A flexible stretch of protein can offer a binder exposed backbone, charged groups and greasy side chains all within a small area. The chemical problem is to cover the greasy parts while giving each buried polar group a partner to replace the water it loses. Here the target is a helix-turn-helix domain-containing protein from Clostridia, the site mixes helices with loops, and the binder is a nanobody. All structures are computer models, so every effect on binding is a prediction, with nothing measured.

Target sequence: MEIYERIKRLRKNTLHLSQTEFGQRLGVSRSVIANIELNVLARPDQKEPLYKLICKEFHVNYDWLISGKGQPFSEDLEEDEYVRATAEIDIKDPKARRAIIDYWHLTNEDKELFWKFMDRFAKKEQED

Starting nanobody: EVQLVESGGGLVQAGGSLRLSCVASGITISSSFIAWYRQPPGNERDWVATILPSMILYADSVKGRFTVSRDNAKNTLYLQMNSLEPEDTATYYCWDETRGIWGQGTLVTVSS

Predicted structure:
Amino acid sequence: MEIYERIKRLRKNTLHLSQTEFGQRLGVSRSVIANIELNVLARPDQKEPLYKLICKEFHVNYDWLISGKGQPFSEDLEEDEYVRATAEIDIKDPKARRAIIDYWHLTNEDKELFWKFMDRFAKKEQED
Amino acid sequence: EVQLVESGGGLVQAGGSLRLSCVASGITISSSFIAWYRQPPGNERDWVATILPSMILYADSVKGRFTVSRDNAKNTLYLQMNSLEPEDTATYYCWDETRGIWGQGTLVTVSS
């Protein structure tokens, strides 16, 4: 299966998105999507950035998109959990989103104090 | 050997809820394209939802009523179905598109 066939299958059969919807998520026109899916983009320098954009937007492994080898998504379970949790927090949990920002603003010293505090809570819950 | 096993189907009254499970073996469900489909009696299979690392895509007919989730530790995909309607009556399948493998299906019947 060629790259352009794999992209069309991903958009149409896996994601169930129109060319317009797929383009909107990627920030490109429907005609750019149609051209890549028909393998009619002539310039190699236009193809590779679009492939990377697809991978970034949908969290698809680049090597899988290019070659079809391996798994379409990361096999790192912690990375998968982090990606999923942060996506849900961004949309559904404004308190957690704010807490992430507040943590990021902490000095390294205050971050260490925070973790000492959190470790005490984690020990208490394990002892239930 | 790769297997997908659906469960949780049954008879429920309109307005009710059911939670379906799809337990996978021989694959890591989080690294594969996995989707829910359904086949109403006498009809073709219809797409229901696809789960991605950071988003879930739903068919318009189930948006707001159905929710997909995943438990990586149990290698299990879930479909929470709320506000069920008679039109939701179907055999529900999970689908590993990466390998072209269907589960055996679980029947959901919604009575009026």
């Amino acid at each position: 299966m060629e790259i352009y066939e794999r992209i069309k299958r991903l958009r149409k059969n896996t994601l169930h998105l129109s060319q317009t919807e797929f383009g909107q998520r990627l920030g490109v026109s429907r005609s750019v999507i149609a051209n890549i899916e028909l393998n009619v983009l002539a310039r190699p320098d236009q193809k590779e950035p679009l492939y990377k954009l697809i991978c970034k937007e949908f969290h698809v492994n680049y090597d899988w998109l290019i070659s079809g080898k391996g798994q379409p998504f990361s096999e790192d379970l912690e990375e998968d959990e982090y990606v999923r949790a942060t996506a849900e927090i961004d949309i559904k949990d404004p308190k957690a989103r704010r807490a992430i920002i507040d943590y990021w603003h902490l000095t390294n010293e205050d971050k260490e104090l925070f973790w000492k505090f959190m470790d005490r809570f984690a020990k208490k819950e394990q002892e239930d | 050997e790769v297997q997908l096993v659906e469960s949780g189907g049954g008879l429920v009254q309109a307005g009710g809820s059911l939670r379906l499970s799809c337990v996978a073996s021989g694959i890591t469900i989080s690294s594969s394209f996995i989707a829910w489909y359904r086949q109403p009696p006498g009809n073709e299979r219809d797409w229901v939802a696809t789960i991605l690392p950071s988003m879930i895509l739903y068919a318009d007919s189930v948006k707001g009523r159905f929710t997909v989730s995943r438990d990586n530790a149990k290698n299990t995909l879930y479909l929470q179905m709320n506000s069920l309607e008679p039109e939701d009556t179907a055999t529900y399948y999970c689908w590993d598109e990466t390998r072209g493998i269907w589960g055996q299906g679980t029947l959901v019947t919604v009575s009026s």

Residues are numbered sequentially along each chain, without an antibody numbering scheme. Target residues are marked as such, and all others belong to the binder. Each variant is made from the current lead, the best design so far, which at first is the starting nanobody.

S31, in CDR1, lies against target Q71 and E75 and makes a backbone hydrogen bond with target F73. Is the nanobody a worse binder after S31H? Yes, it is predicted to bind far worse, and the starting design stays. No reliable binding arrangement emerges. An imidazole ring may be too bulky where the two backbones approach so closely.

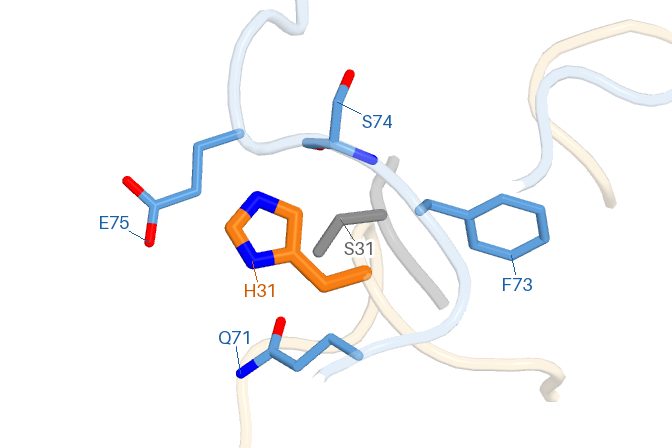
S31H beside target Q71, F73, S74 and E75, with the old side chain gray, the new one orange and target residues blue. Throughout, dashed lines are the polar contacts of just the one model drawn; the discussion ignores those that don't recur across predictions.

Imagine a variant that differs only by S31T/P53R/M55F/T98N. Besides the S31 contacts, P53 rests on target H59 and F73, M55 meets target F58, and T98 grazes target P72. How would affinity compare? It is predicted to be higher, and this variant becomes the current lead. The binder shifts, leaving T31 against target E75 and L77. In CDR2, R53 stays on target H59, hydrogen-bonds to the backbone of target S74 and forms a salt bridge with target D80, while F55 covers target R25 and F58. In CDR3, N98 lies against target Q71 and F73 and hydrogen-bonds to target E75 and the F73 backbone. Better pairing with the target's loop plausibly helps, though no single substitution can be credited.

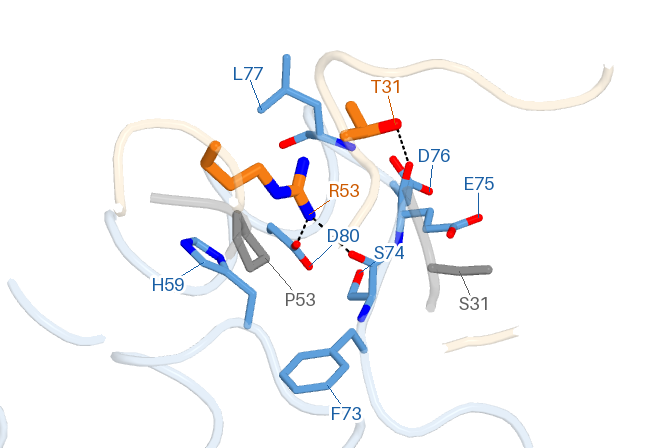
P53R and S31T near target H59, S74, E75, L77 and D80.

N98 now hydrogen-bonds to target E75 and the backbone of target F73. In which direction does N98F push binding? Sharply downward in the prediction, so the lead stands. The model cannot place the variant with confidence. Phenylalanine is larger and offers no donor or acceptor, which probably leaves those polar groups unpartnered.

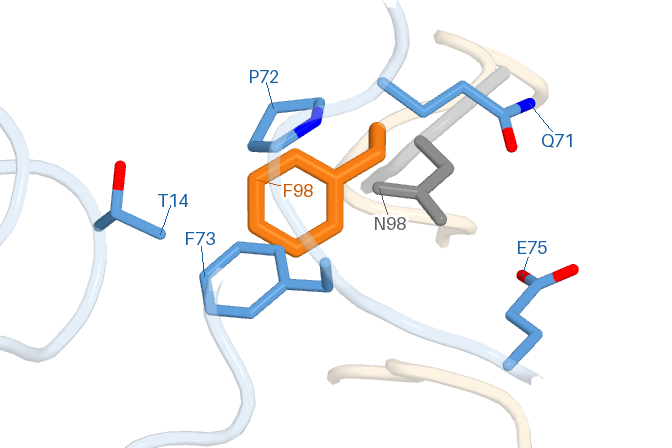
N98F overlaid on the earlier pose, near target Q71, F73 and E75.

S32 hydrogen-bonds to target E75, and F33 sits against target T14, L15 and F73. Does S32N/F33L make a worse binder? Yes, predicted binding is much weaker, and the pair is discarded. No dependable pose is found. Leucine may fill the greasy patch less well than a flat ring, or asparagine may be too long for serine's hydrogen bond.

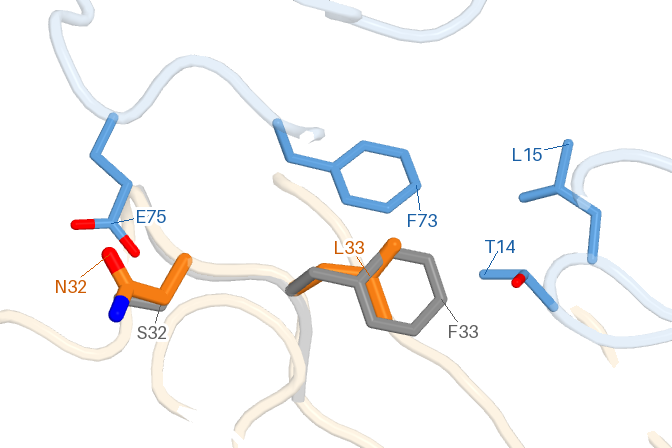
F33L and S32N overlaid on the earlier pose, near target T14, L15, F73 and E75.

Suppose the lead carries R53Y/F55Y/L57T/R99K. R53 engages target H59, S74 and D80, F55 covers target R25 and F58, L57 touches target L15 and L17, and R99 forms a salt bridge with target E75. How would affinity compare? It is expected to be far lower, and none of these is kept. The binding arrangement becomes uncertain. Charge pairing and hydrophobic contact are altered together, so the cause cannot be singled out.

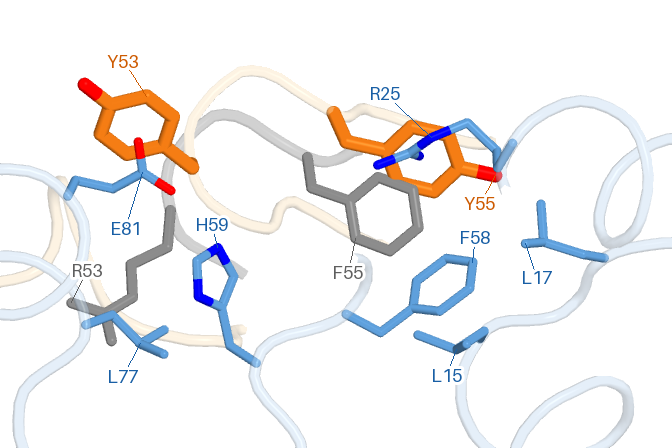
R53Y and F55Y near target L15, R25, F58, H59 and L77.

S32 and R99 both engage target E75, F55 meets target R25 and F58, and L57 meets target L15 and L17. Which way does S32N/F55W/L57N/R99A move binding? Downward, by prediction, leaving the lead unchanged. W55 spreads over target L15, L17 and R25, and N57 hydrogen-bonds to the backbone of target L15 and H16. Neither N32 nor A99 holds a steady contact, and the losses around target E75 may outweigh the gains.

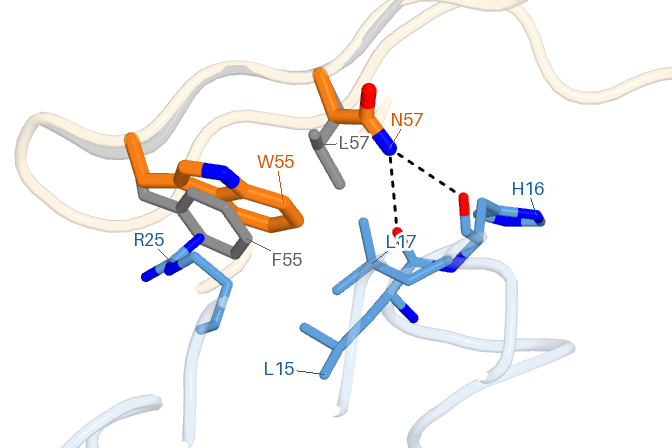
F55W and L57N near target L15, H16, L17 and R25, with the old binder overlaid on the new pose.

S30, in CDR1, has no lasting contact with the target. Is binding worse after S30R? No, it is predicted to be about the same, and the lead keeps serine. R30 only brushes target L77. It probably remains mostly in water, where its charge adds little.

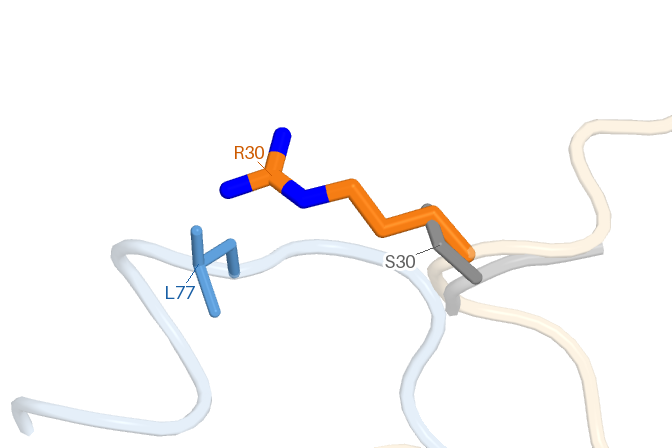
S30R near target L77.

Picture a variant whose only change is N98I, replacing the amide that sits by target Q71 and bonds to target F73 and E75. How would affinity compare? The predicted affinity is far lower, so N98 stays. No trustworthy pose results. Isoleucine is close to asparagine in size, which suggests that the missing hydrogen bonds matter here as well as in the bulkier phenylalanine variant, although branching could also interfere.

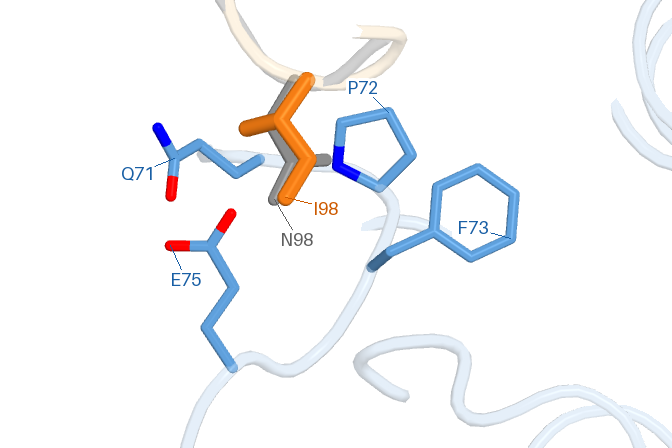
N98I overlaid on the earlier pose, near target Q71, P72, F73 and E75.

R99, in CDR3, pairs with the carboxylate of target E75. In which direction does R99Q push binding? Steeply downward in the model, so arginine is retained. The variant has no well-defined placement. Losing the positive charge is a likely contributor, but the earlier variant containing A99 lacks it too and suffers less, so the salt bridge may not be the whole explanation.

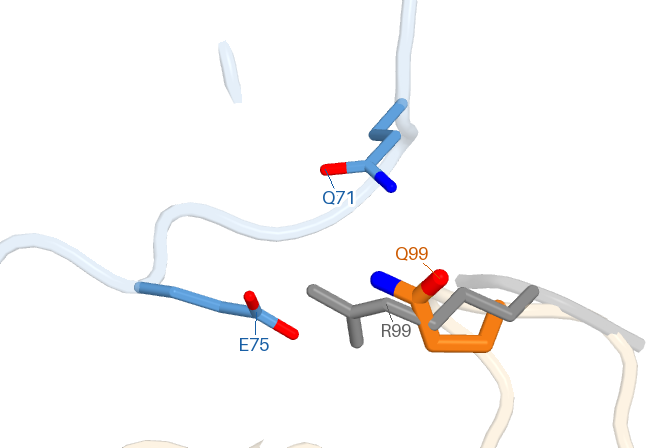
R99Q overlaid on the earlier pose, near target Q71 and E75.

L52 rests on target H59 and F73, while R53 touches target H59, bonds to the target S74 backbone and pairs with target D80. Is the binder worse after L52H/R53Q? No, it is predicted to bind better, and this becomes the current lead. H52 keeps leucine's contacts and adds hydrogen bonds to the backbone of target H59 and S74. Q53 preserves arginine's contacts apart from the salt bridge, and F55 also reaches target H59. The pair's gain plausibly comes from satisfying exposed backbone, and the bridge to target D80 appears dispensable.

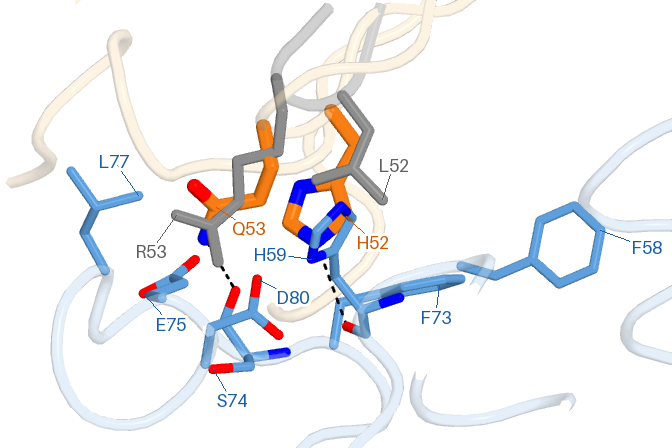
R53Q and L52H near target H59, F73, S74 and D80.

Consider a version differing only by L57I, at the CDR2 position that touches target L15 and L17. How would its affinity compare? Lower than the lead's, the model predicts, so it is set aside. I57 reaches target L17 but loses target L15, and F55 trades target H59 for R25. Branching nearer the backbone seems to cost contact without offering anything in exchange.

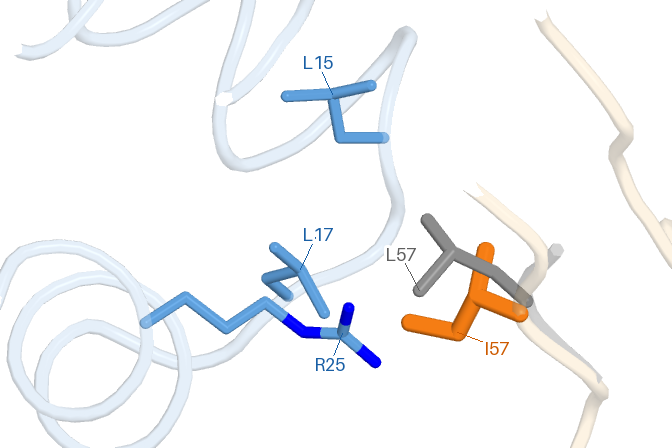
L57I near target L15, L17 and R25.

H52 lies against target H59 and F73 and bonds to the backbone of target H59 and S74. Where does H52F send binding? Far downward, as computed, and histidine stays. The model finds no convincing pose. Phenylalanine keeps a ring but lacks the nitrogens that make those bonds. Since leucine is tolerated here in earlier leads, the larger ring may also fit poorly.

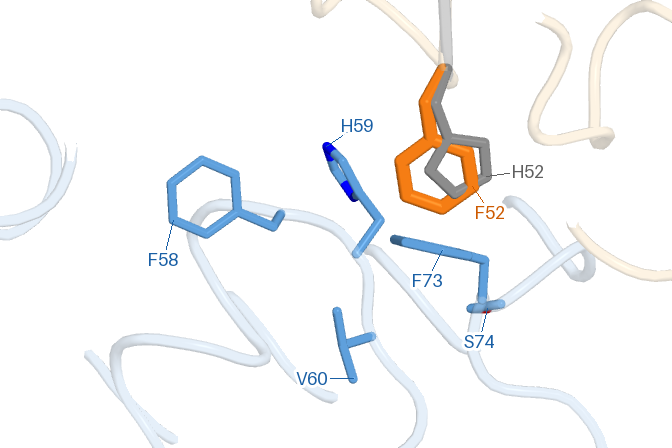
H52F overlaid on the earlier pose, near target F58, H59, F73 and S74.

Does H52R, replacing that same histidine between target H59, F73 and S74, give a worse binder? Yes, predicted binding is far worse, and the lead holds. R52 still makes the backbone hydrogen bonds but loses contact with target F73. Q53 moves from target H59 and S74 to L77, and F55 also leaves target H59. Hydrogen bonding alone seems insufficient, as the side chain must also fit without displacing its neighbors.

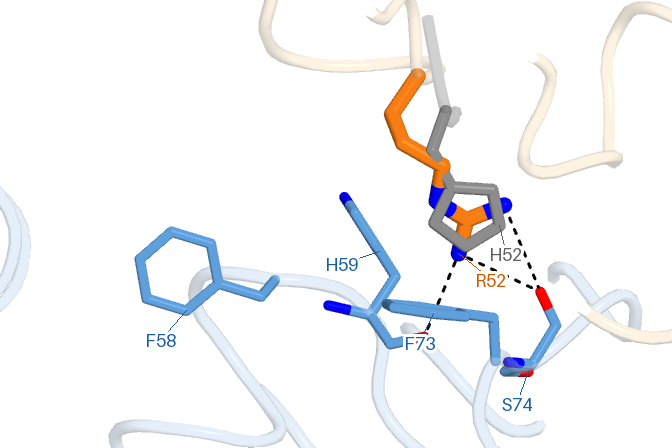
H52R near target F58, H59, F73 and S74.

Imagine the lead with F33I/F55Y, where F33 covers target T14, L15 and F73, and F55 covers target L15, F58 and H59. How would affinity compare? It is predicted to be much lower, and both phenylalanines remain. Y55 keeps its neighbors and adds a hydrogen bond to the target F58 backbone, but I33 touches only target F73. H52 also loses its bond to target H59. Uncovering target T14 and L15 is a plausible cause, though the two substitutions are not separated.

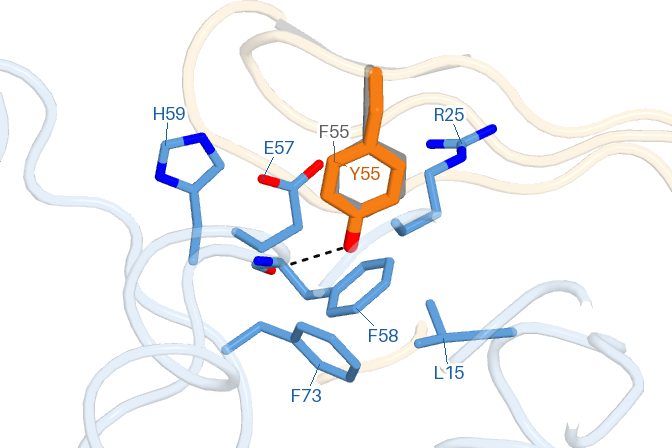
F55Y near target L15, R25, F58 and H59.

L57 still lies on target L15 and L17. In which direction does L57N, on its own, push binding? Upward in the prediction, making this variant the current lead. N57 hydrogen-bonds to the backbone of target L15 and H16. F55 leaves target H59 for L17 and R25, and the I56 backbone bonds to target R25. These gains apparently outweigh the lost hydrogen bonds from Y37 to target H16 and from E97 to target T14. The earlier setback involving L57N therefore probably reflects the accompanying substitutions or the different lead.

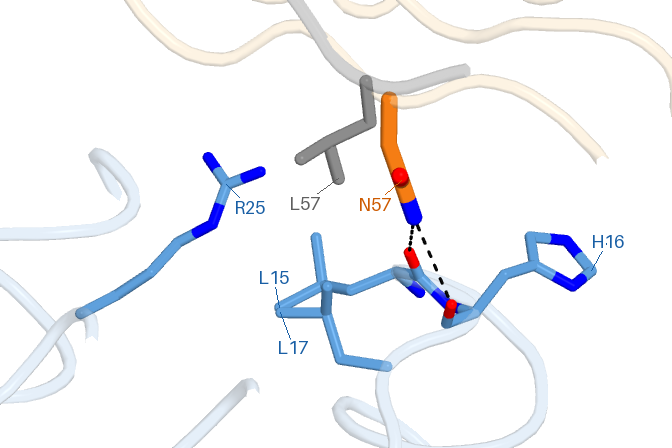
L57N near target L15, H16, L17 and R25.

F33 and E97 both touch target T14 and F73, the I56 backbone bonds to target R25, and R99 pairs with target E75. Is the binder worse after F33T/I56V/E97D/R99F? Yes, it is expected to bind far more weakly, and the variant is dropped. Its position on the target is unresolved. Shorter side chains at 33 and 97 could expose target F73, and F99 cannot form a salt bridge, but the blame cannot be divided.

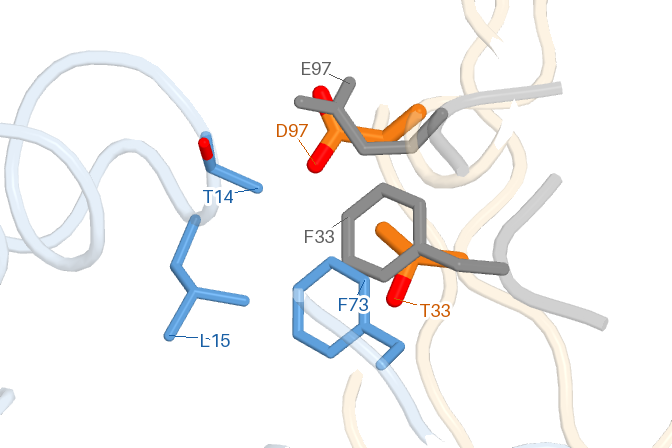
F33T and E97D near target T14, L15 and F73.

Take a variant with S54V/N98I, where S54 hydrogen-bonds to target H59 and N98 to target F73 and E75. How would affinity compare? Far lower, by prediction, so the lead is kept. No reliable complex emerges. Both side chains lose their ability to hydrogen-bond, but N98I is already very damaging alone, so little can be inferred about S54V.

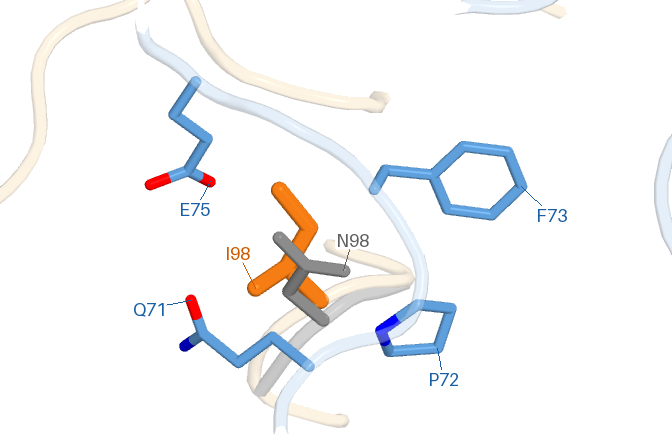
N98I overlaid on the earlier pose, beside target Q71, P72, F73 and E75.

S32 bonds to target E75, H52 to the backbone of target H59 and S74, and N57 to that of target L15 and H16, while E97 lies against target T14 and F73. Which way does S32A/H52Q/N57M/E97Y push binding? Strongly downward in the model, and nothing is carried forward. The pose is uncertain. Alanine and methionine give up hydrogen bonds, while glutamine and tyrosine change the fit beside target F73, and any of these could contribute.

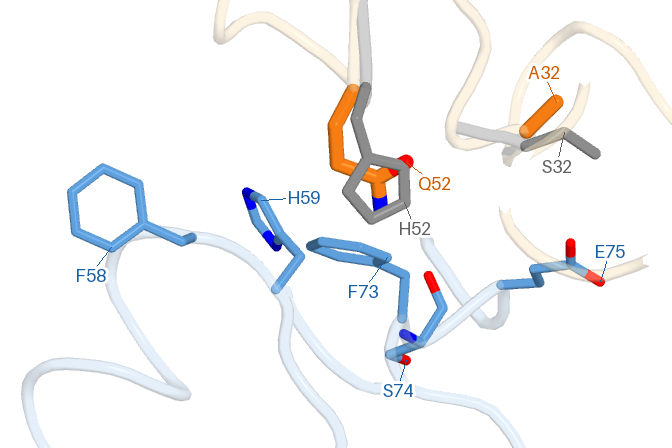
H52Q and S32A overlaid on the earlier pose, near target H59, F73, S74 and E75.

T50 grazes target T14, F55 covers target L15, L17, R25 and F58, E97 meets target T14 and F73, and R99 pairs with target E75. Does T50S/F55Y/E97Q/R99Y make a worse binder? Yes, predicted binding is far weaker, and the lead stands. S50 makes only glancing contact, and Q97 keeps the same neighbors. Y55 bonds to the target L15 backbone but leaves target L17, and Y99 bonds to target Q71 in place of the salt bridge. The hydrogen bonds from S54 to target H59 and from I56 to target R25 disappear. The new bonds apparently fail to repay these combined losses.

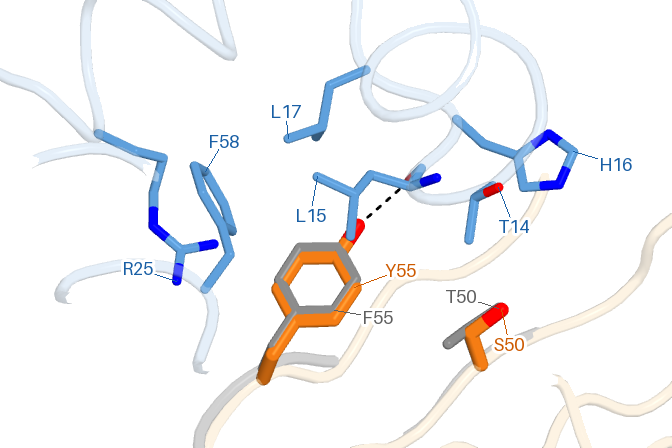
F55Y and T50S near target T14, L15, H16, L17, R25 and F58.

The best design overall carries S31T/L52H/P53Q/M55F/L57N/T98N. It is predicted to bind far better than the starting nanobody, with a confidently modelled interface.

Final nanobody: EVQLVESGGGLVQAGGSLRLSCVASGITISTSFIAWYRQPPGNERDWVATIHQSFINYADSVKGRFTVSRDNAKNTLYLQMNSLEPEDTATYYCWDENRGIWGQGTLVTVSS

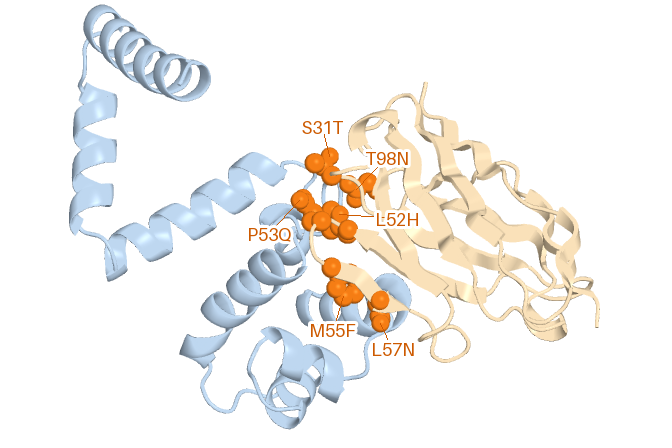
The final complex, with the target pale blue, the binder pale orange and side chains that differ from the start shown as orange spheres.

What does this target want from a binder? The predictions favor compact polar side chains that pair with its exposed backbone: H52 at target H59 and S74, N57 at target L15 and H16, and N98 at target F73. Q53 and S54 add hydrogen bonds beside H52, while S32, N98 and positively charged R99 surround target E75. The favored design also covers the greasy surfaces, with F33 on target T14, L15 and F73, and F55 on target L15, L17, R25 and F58, though neither phenylalanine is tested alone.

The predictions argue against histidine at 31, phenylalanine or arginine at 52, isoleucine at 57, hydrophobic residues at 98 and glutamine at 99. Added charge at 30 brings no clear benefit, and a salt bridge to target D80 appears optional. New hydrogen bonds are favored when the side chain that makes them also fits its surroundings.